# Fitting an antibody to the strands and loop of a DUF2642 protein

One glutamate in this site offers a binder both a charged side chain and a strand backbone open to hydrogen bonding. It belongs to a DUF2642 domain-containing protein from Alicyclobacillaceae, targeted here by an antibody Fv. All structures and binding outcomes below are computed, and none comes from an assay.

Target sequence: MTFQSMLSSFIGRIVEVFVPGSLFEGTLTSVRTSAIQVTEPPIVYSQPVVVTIPTDNIEYVRVLL

Starting Fv: VH: QVQLVQSGAEVKKPGSSVKVSCKASGGSISLLAISWVRQAPGQGLEWMGGIYRRYDVTNYAQKFQGRVTITADESTSTAYMELSSLRSEDTAVYYCARVRIIYKVPDFWGQGTLVTVSS VL: DIVMTQSPDSLAVSLGERATINCKSSQSLFDSWYGREGLAWYQQKPGQPPKLLIYWASYRASGVPDRFSGSGSGTDFTLTISSLQAEDVAVYYCQQALDTPFTFGQGTKVEIK

Here is the predicted structure of the unmutated complex.
């Protein structure tokens, strides 16, 4: 029923996370009460980046794969 | 909706340089990757390079290495492509395009900037 | 560099008929991070920038009509327009997104027969 419990079912999926003025893209790797983590893919010469996004900042999440 | 607005057309002499700007409007460029692609008149598309600002990575096609510099200014939400030592075969429309990291390909493009190199 | 070769160079198709464009890469485009082929298709009309149609070989971009579909894997890819419309007259390009430089095919011009 909760936003967090619904998102937990999508851990491992590629998501787009919309926040005011920005967008985070990657694999949903963690869902916690106050925050989620998205692992952004490497792009040319870079390493994957884990981004922590406070739940209060999230406008919506789109699940892609 | 983010738009990419490029600087106007330019006429340049051989041996000079051109710097094309690409301003993101209606949104933030801070988390975007930008590619530069050119198209000579009546010809196909040619990837020149890109800047992946979140990762602080710039990459160039080997053909342009040493002549192209791609930069970005987050405070103005503007990316730039500078091409030096211009020759007539550099006459083309130059596009900037936003790359979504999950696609690795441009999902929308600026309007293009015609650069004409003539003596 | 990964070479992208399209066929045919031009194609004339009657309104409402199927148009098929092929793209072949000089090496596999499978991307292990994404688990997909790094292959996109674009439409370009005169005087306009390219428009993304298909990404990851088979996924339609937002707002692209259902008549456009992509298929293929490895080195061989196809863009299909199931029922050609007048507004589909354009040049179509494939692009690989596996390794830099992210090269394009030479383009296929589609016309009404």

Numbering runs sequentially along each chain and follows no antibody scheme. The glutamate is target Glu25, near two more acids, Glu16 and Glu40, and a proline-rich loop from Pro41 to Pro48. Each variant is built on and compared with the reference, the best design so far.

## 1. Heavy-chain R54L + R100Q

R54L + R100Q is predicted to weaken binding. In the reference, heavy-chain Arg54 in CDR-H2 forms a salt bridge with target Glu40, while heavy-chain Arg100 in CDR-H3 bridges target Glu16 and Glu25. Neutral replacements probably forfeit that attraction, though the variant cannot be placed reliably. The starting design remains the reference.

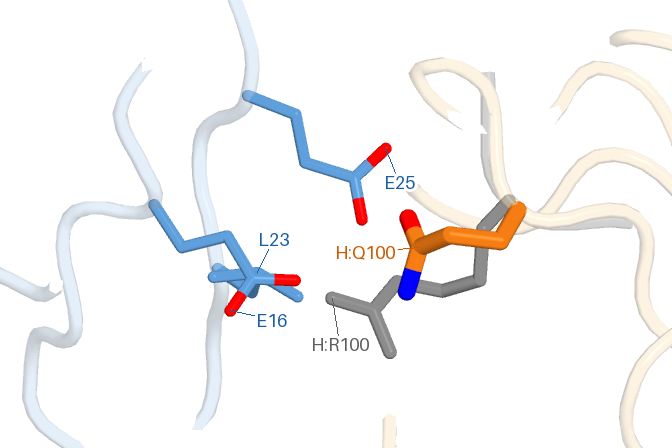
Heavy-chain R100Q is overlaid on the earlier pose, with the old side chain gray, the new one orange, and target Glu16, Leu23 and Glu25 blue. Here and below, any dashes link polar atoms that lie close in one sampled model; some don't hold up in repeat predictions, and the text doesn't count them.

## 2. Heavy-chain R54S + I101A

R54S + I101A leaves predicted binding about level and is not kept. Heavy-chain Ile101 in CDR-H3 makes a backbone hydrogen bond to target Glu25 and rests against Pro41 and Ile43. Alanine offers less packing surface, and serine cannot form a salt bridge. With the new pose uncertain, contacts do not explain this tolerance.

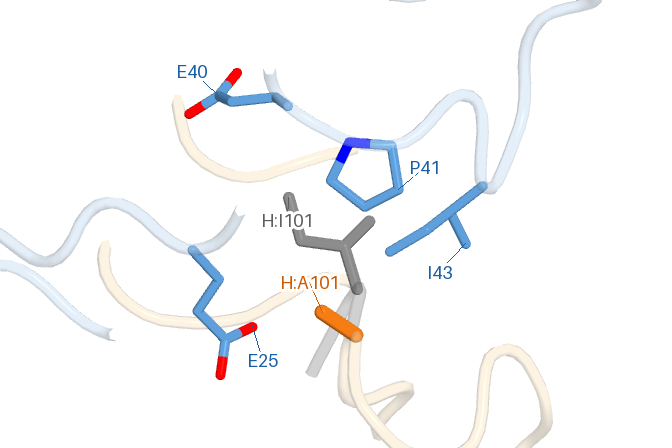
Heavy-chain I101A is shown beside target Glu25, Pro41 and Ile43.

## 3. Heavy-chain I101V + Y103F

The calculation favors I101V + Y103F, which becomes the reference. Heavy-chain Val101 keeps the backbone bond to target Glu25 but no longer reaches Ile43. Heavy-chain position 103 has no stable contact before or after. Meanwhile, heavy-chain Tyr55 trades its hydrogen bond to target Glu40 for packing against Pro41 and Pro42. A better fit to the loop may help, but neither change can be credited alone.

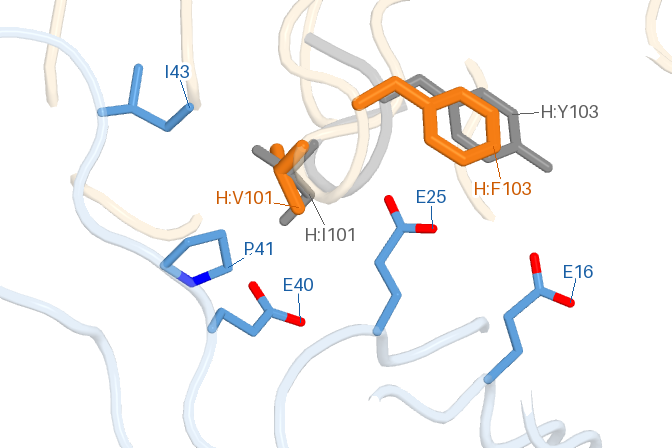
Heavy-chain I101V + Y103F appears with target Glu25, Glu40, Pro41 and Ile43.

## 4. Heavy-chain I29F + Y55I + I102Y

I29F + Y55I + I102Y is disfavored by the calculation and dropped. In the reference, heavy-chain Ile29 in CDR-H1 meets target Leu23, and heavy-chain Ile102 meets target Ile14 and Glu25. Heavy-chain Tyr55 lies along the target loop, hydrogen bonding to the Pro41 backbone. An isoleucine side chain cannot make that bond, and the new rings may crowd their sites, but no dependable pose confirms this.

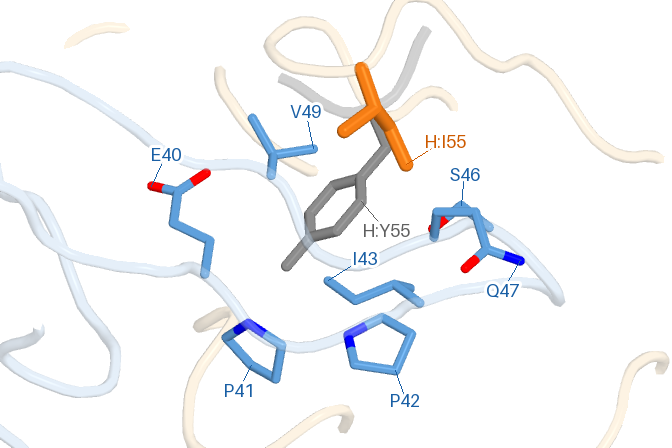
Heavy-chain Y55I is drawn against target Pro41, Pro42, Ile43, Ser46 and Val49.

## 5. Heavy-chain Y55R + light-chain W33Y

Y55R + W33Y is predicted to strengthen binding greatly and becomes the reference. Heavy-chain Arg55 retains tyrosine's bond to the target Pro41 backbone, adding a salt bridge to Glu40 and hydrogen bonds to Ser46 and the Gln47 backbone. Its charged, branched tip suits an acid surrounded by hydrogen-bond acceptors.

In CDR-L1, light-chain Tyr33 covers target Pro41, Pro42 and Pro48 as tryptophan does, but loses Thr39. The arginine network is the likelier source of the gain, although the changes are not tested separately.

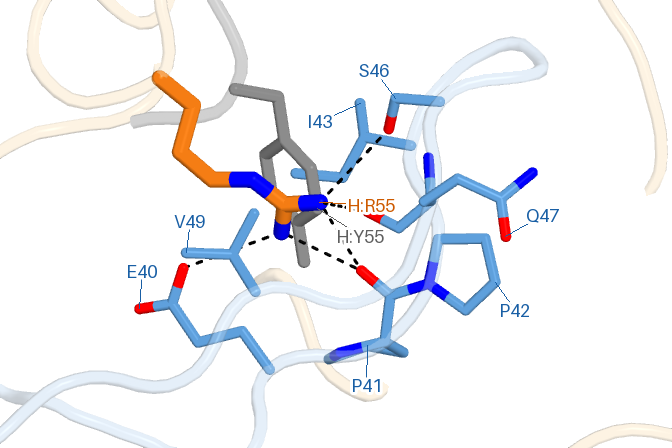
Heavy-chain Y55R is shown among target Glu40, Pro41, Ser46 and Gln47.

## 6. Heavy-chain N59D + R100S

Predicted binding weakens sharply with N59D + R100S, so the reference stands. Heavy-chain Ser100 hydrogen bonds to target Glu25 but loses arginine's salt bridges and its packing against Leu23. Heavy-chain Asp59 gives up asparagine's contact with target Val44. Both changes make the binder more negative, which probably suits this acidic site poorly.

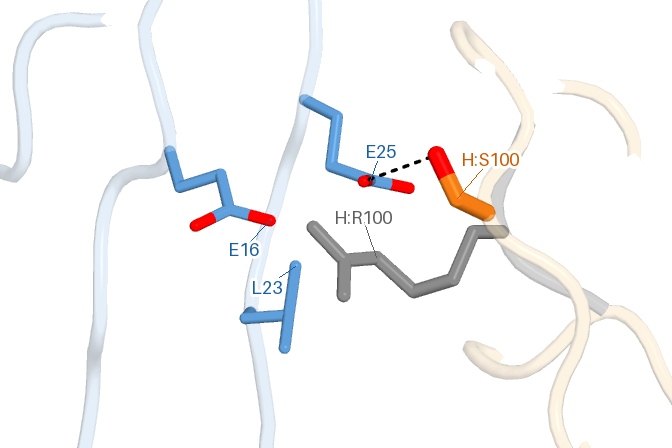
Heavy-chain R100S appears beside target Glu16, Leu23 and Glu25.

## 7. Heavy-chain R54Y + V101F

The calculation strongly disfavors R54Y + V101F, and neither change is kept. Tyrosine removes the charge that pairs heavy-chain Arg54 with target Glu40. Phenylalanine may be too bulky where heavy-chain Val101 fits against target Glu25 and Ile43. Without a trustworthy pose, both explanations remain tentative.

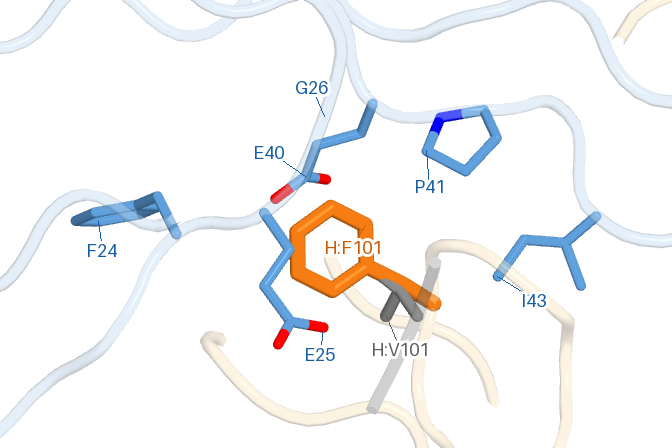
Heavy-chain V101F is drawn with target Glu25, Glu40, Pro41 and Ile43.

## 8. Heavy-chain L31I + light-chain Y55L

L31I + Y55L is predicted to weaken binding markedly and is discarded. Heavy-chain Ile31 meets target Ser22 just as leucine does. Light-chain Tyr55, a framework residue, only grazes target Leu64, and its replacement has no lasting contact. Elsewhere, heavy-chain Arg55 loses its packing against target Glu40 and its bond to Gln47. An indirect shift is possible, but the local contacts hardly explain so large a penalty.

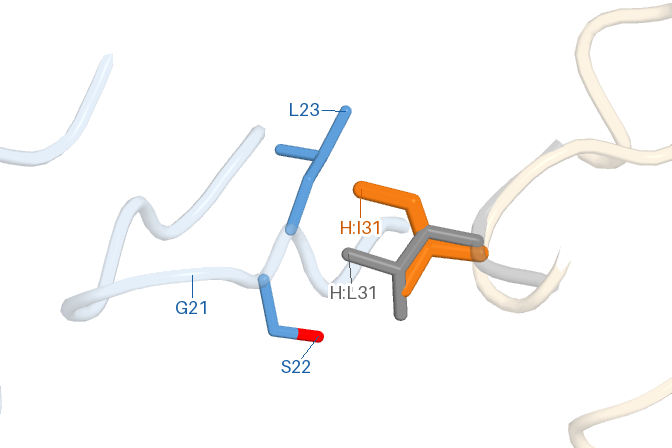
Heavy-chain L31I is shown near target Gly21, Ser22 and Leu23, with the old binder overlaid on the new pose.

## 9. Heavy-chain I102L + light-chain Y33F

I102L + Y33F is heavily disfavored by the calculation, leaving the reference in place. Heavy-chain Leu102 still meets target Ile14 and Glu25, and light-chain Phe33 still covers the same prolines. Altered branching or the missing hydroxyl may matter, but these unchanged partners offer no clear explanation.

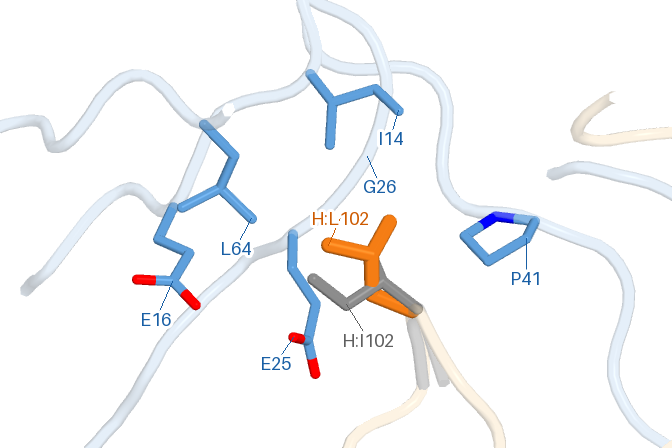
Heavy-chain I102L appears with target Ile14, Glu25 and Leu64.

## 10. Heavy-chain Y52R + R100M + V101Y

Much weaker binding is predicted for Y52R + R100M + V101Y, which is set aside. In the reference, heavy-chain Tyr52 in CDR-H2 hydrogen bonds to target Glu40 and leans on Ile43. The variant's placement is unresolved, but methionine cannot keep the salt bridges of heavy-chain Arg100, and a ring at heavy-chain position 101 may again be too large.

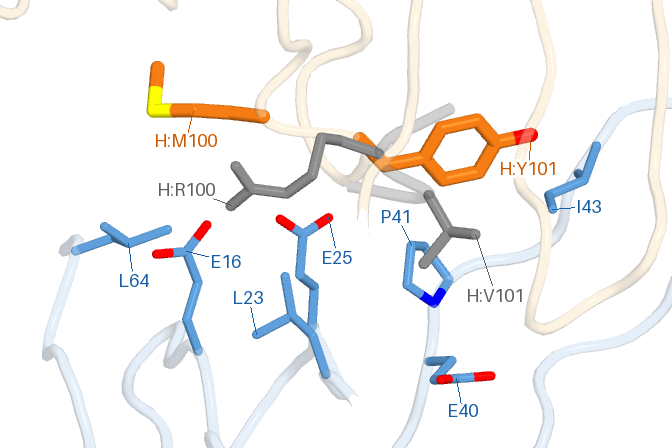
Heavy-chain R100M + V101Y is drawn beside target Glu16, Glu25, Pro41 and Ile43.

## 11. Heavy-chain L31S + Y52F + V101L

L31S + Y52F + V101L is predicted to strengthen binding and becomes the reference. Heavy-chain Leu101 preserves valine's contacts and extends to target Glu40 and Pro41. Heavy-chain Phe52 loses the hydrogen bond to target Glu40 but stays against Ile43, where heavy-chain Val57 joins it. Heavy-chain Ser31 merely brushes target Gly21 and Ser22. Fuller packing near the loop plausibly outweighs the losses, though no change is isolated.

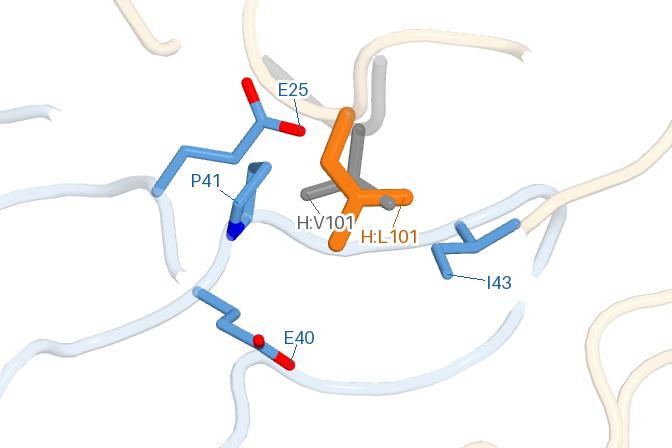
Heavy-chain V101L is shown among target Glu25, Glu40, Pro41 and Ile43.

## 12. Light-chain Y34Q + R36Q

The calculation disfavors Y34Q + R36Q, so it is not adopted. In CDR-L1, light-chain Tyr34 spans target Ile14 and Pro41, while light-chain Arg36 hydrogen bonds to the target Leu65 backbone. Both glutamines only skim these partners, suggesting that ring surface, reach or both are useful here.

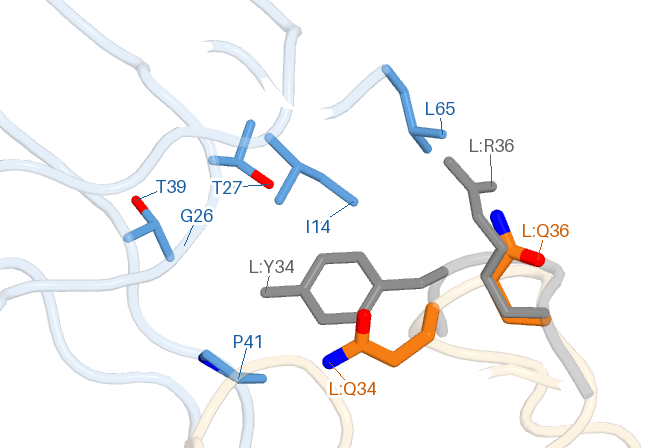
Light-chain Y34Q + R36Q appears with target Ile14, Pro41 and Leu65.

## 13. Heavy-chain S31G + I102V + light-chain F102L

Binding is predicted to weaken with S31G + I102V + F102L, and the reference holds. Heavy-chain Gly31 loses serine's faint contacts, heavy-chain Val102 keeps target Ile14 and Glu25, and light-chain position 102 has no persistent contact either way. Heavy-chain Asn59 also leaves target Val44. Small packing losses may add up, but the cause is unclear.

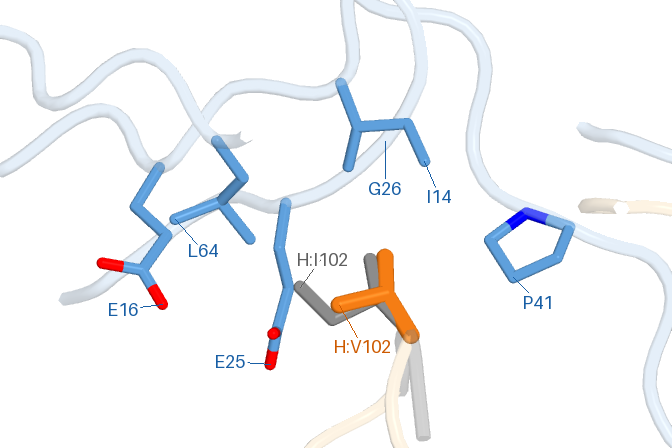
Heavy-chain I102V is drawn near target Ile14, Glu25 and Leu64.

## 14. Heavy-chain R55Y + light-chain Y34L

R55Y + Y34L is strongly disfavored by the calculation and dropped. Heavy-chain Tyr55 hydrogen bonds to target Glu40 but lacks arginine's salt bridge and its bonds to Pro41, Ser46 and Gln47. Light-chain Leu34 keeps target Pro41 and loses Ile14. This supports a role for the arginine network, though the lost ring may share responsibility.

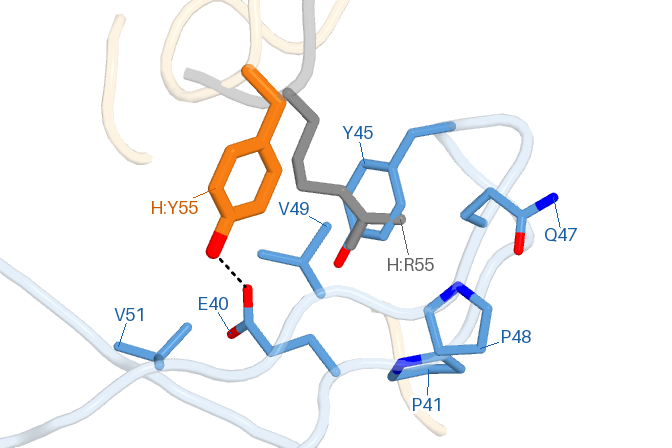
Heavy-chain R55Y is shown with target Glu40, Pro41, Gln47 and Val49.

## 15. Heavy-chain R98E + R100W + light-chain R36L

R98E + R100W + R36L is predicted to weaken binding substantially and is not retained. Heavy-chain Trp100 replaces the salt bridges to target Glu16 and Glu25 with hydrogen bonds. Heavy-chain Glu98 loses a glancing contact with target Leu23, and light-chain Leu36 loses the bond to the target Leu65 backbone. Removing positive charges while adding an acid probably spoils the electrostatic match.

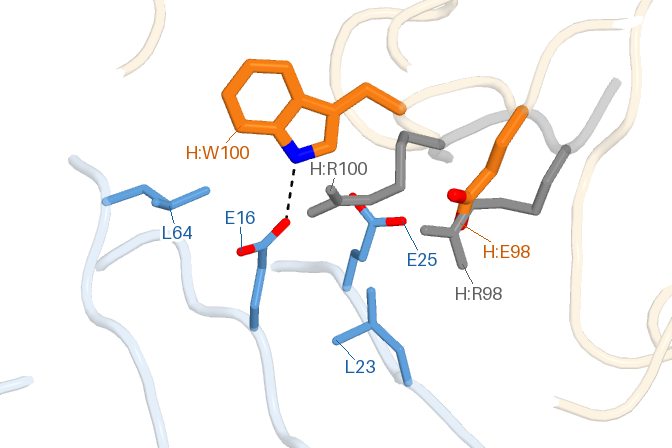
Heavy-chain R98E + R100W appears beside target Glu16, Leu23, Glu25 and Leu64.

## What the target asks of a binder

Variant 11 is the best overall, with far stronger predicted binding than the start and a confidently modelled interface. It carries heavy-chain L31S + Y52F + Y55R + I101L + Y103F and light-chain W33Y.

Final Fv: VH: QVQLVQSGAEVKKPGSSVKVSCKASGGSISSLAISWVRQAPGQGLEWMGGIFRRRDVTNYAQKFQGRVTITADESTSTAYMELSSLRSEDTAVYYCARVRLIFKVPDFWGQGTLVTVSS VL: DIVMTQSPDSLAVSLGERATINCKSSQSLFDSYYGREGLAWYQQKPGQPPKLLIYWASYRASGVPDRFSGSGSGTDFTLTISSLQAEDVAVYYCQQALDTPFTFGQGTKVEIK

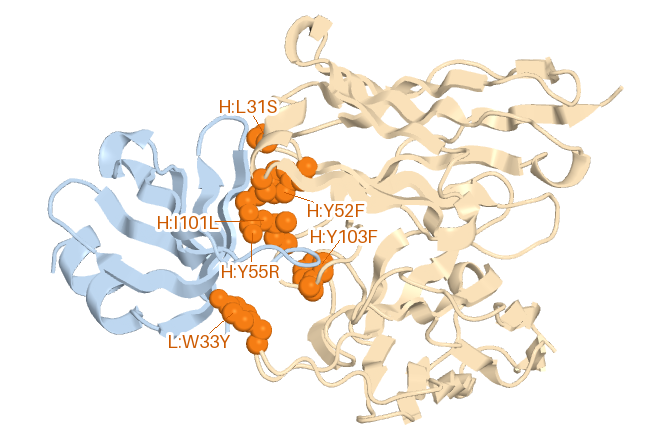
The final complex shows the target in pale blue and the binder in pale orange, with side chains that differ from the start as orange spheres.

The predictions favor arginines facing the target's acids: heavy-chain Arg55 at Glu40 and the adjoining loop, and heavy-chain Arg100 at Glu16 and Glu25. The case for heavy-chain Arg54 is weaker, since one variant loses it with little effect.

Around these charges, they favor fitted nonpolar surfaces. Aliphatic heavy-chain Leu101 packs between strand and loop while its backbone bonds to target Glu25, and heavy-chain Ile102 covers target Ile14. Rings suit the loop, with heavy-chain Phe52 on target Ile43 and light-chain Tyr33 and Tyr34 against its prolines. Light-chain Arg36 reaches the backbone at the target's end.

The calculations disfavor variants that neutralize heavy-chain Arg55 or Arg100, put a ring at heavy-chain position 101, reshape heavy-chain Ile102 or remove the ring of light-chain Tyr34. Because every variant combines changes, each of these single-position preferences remains an inference.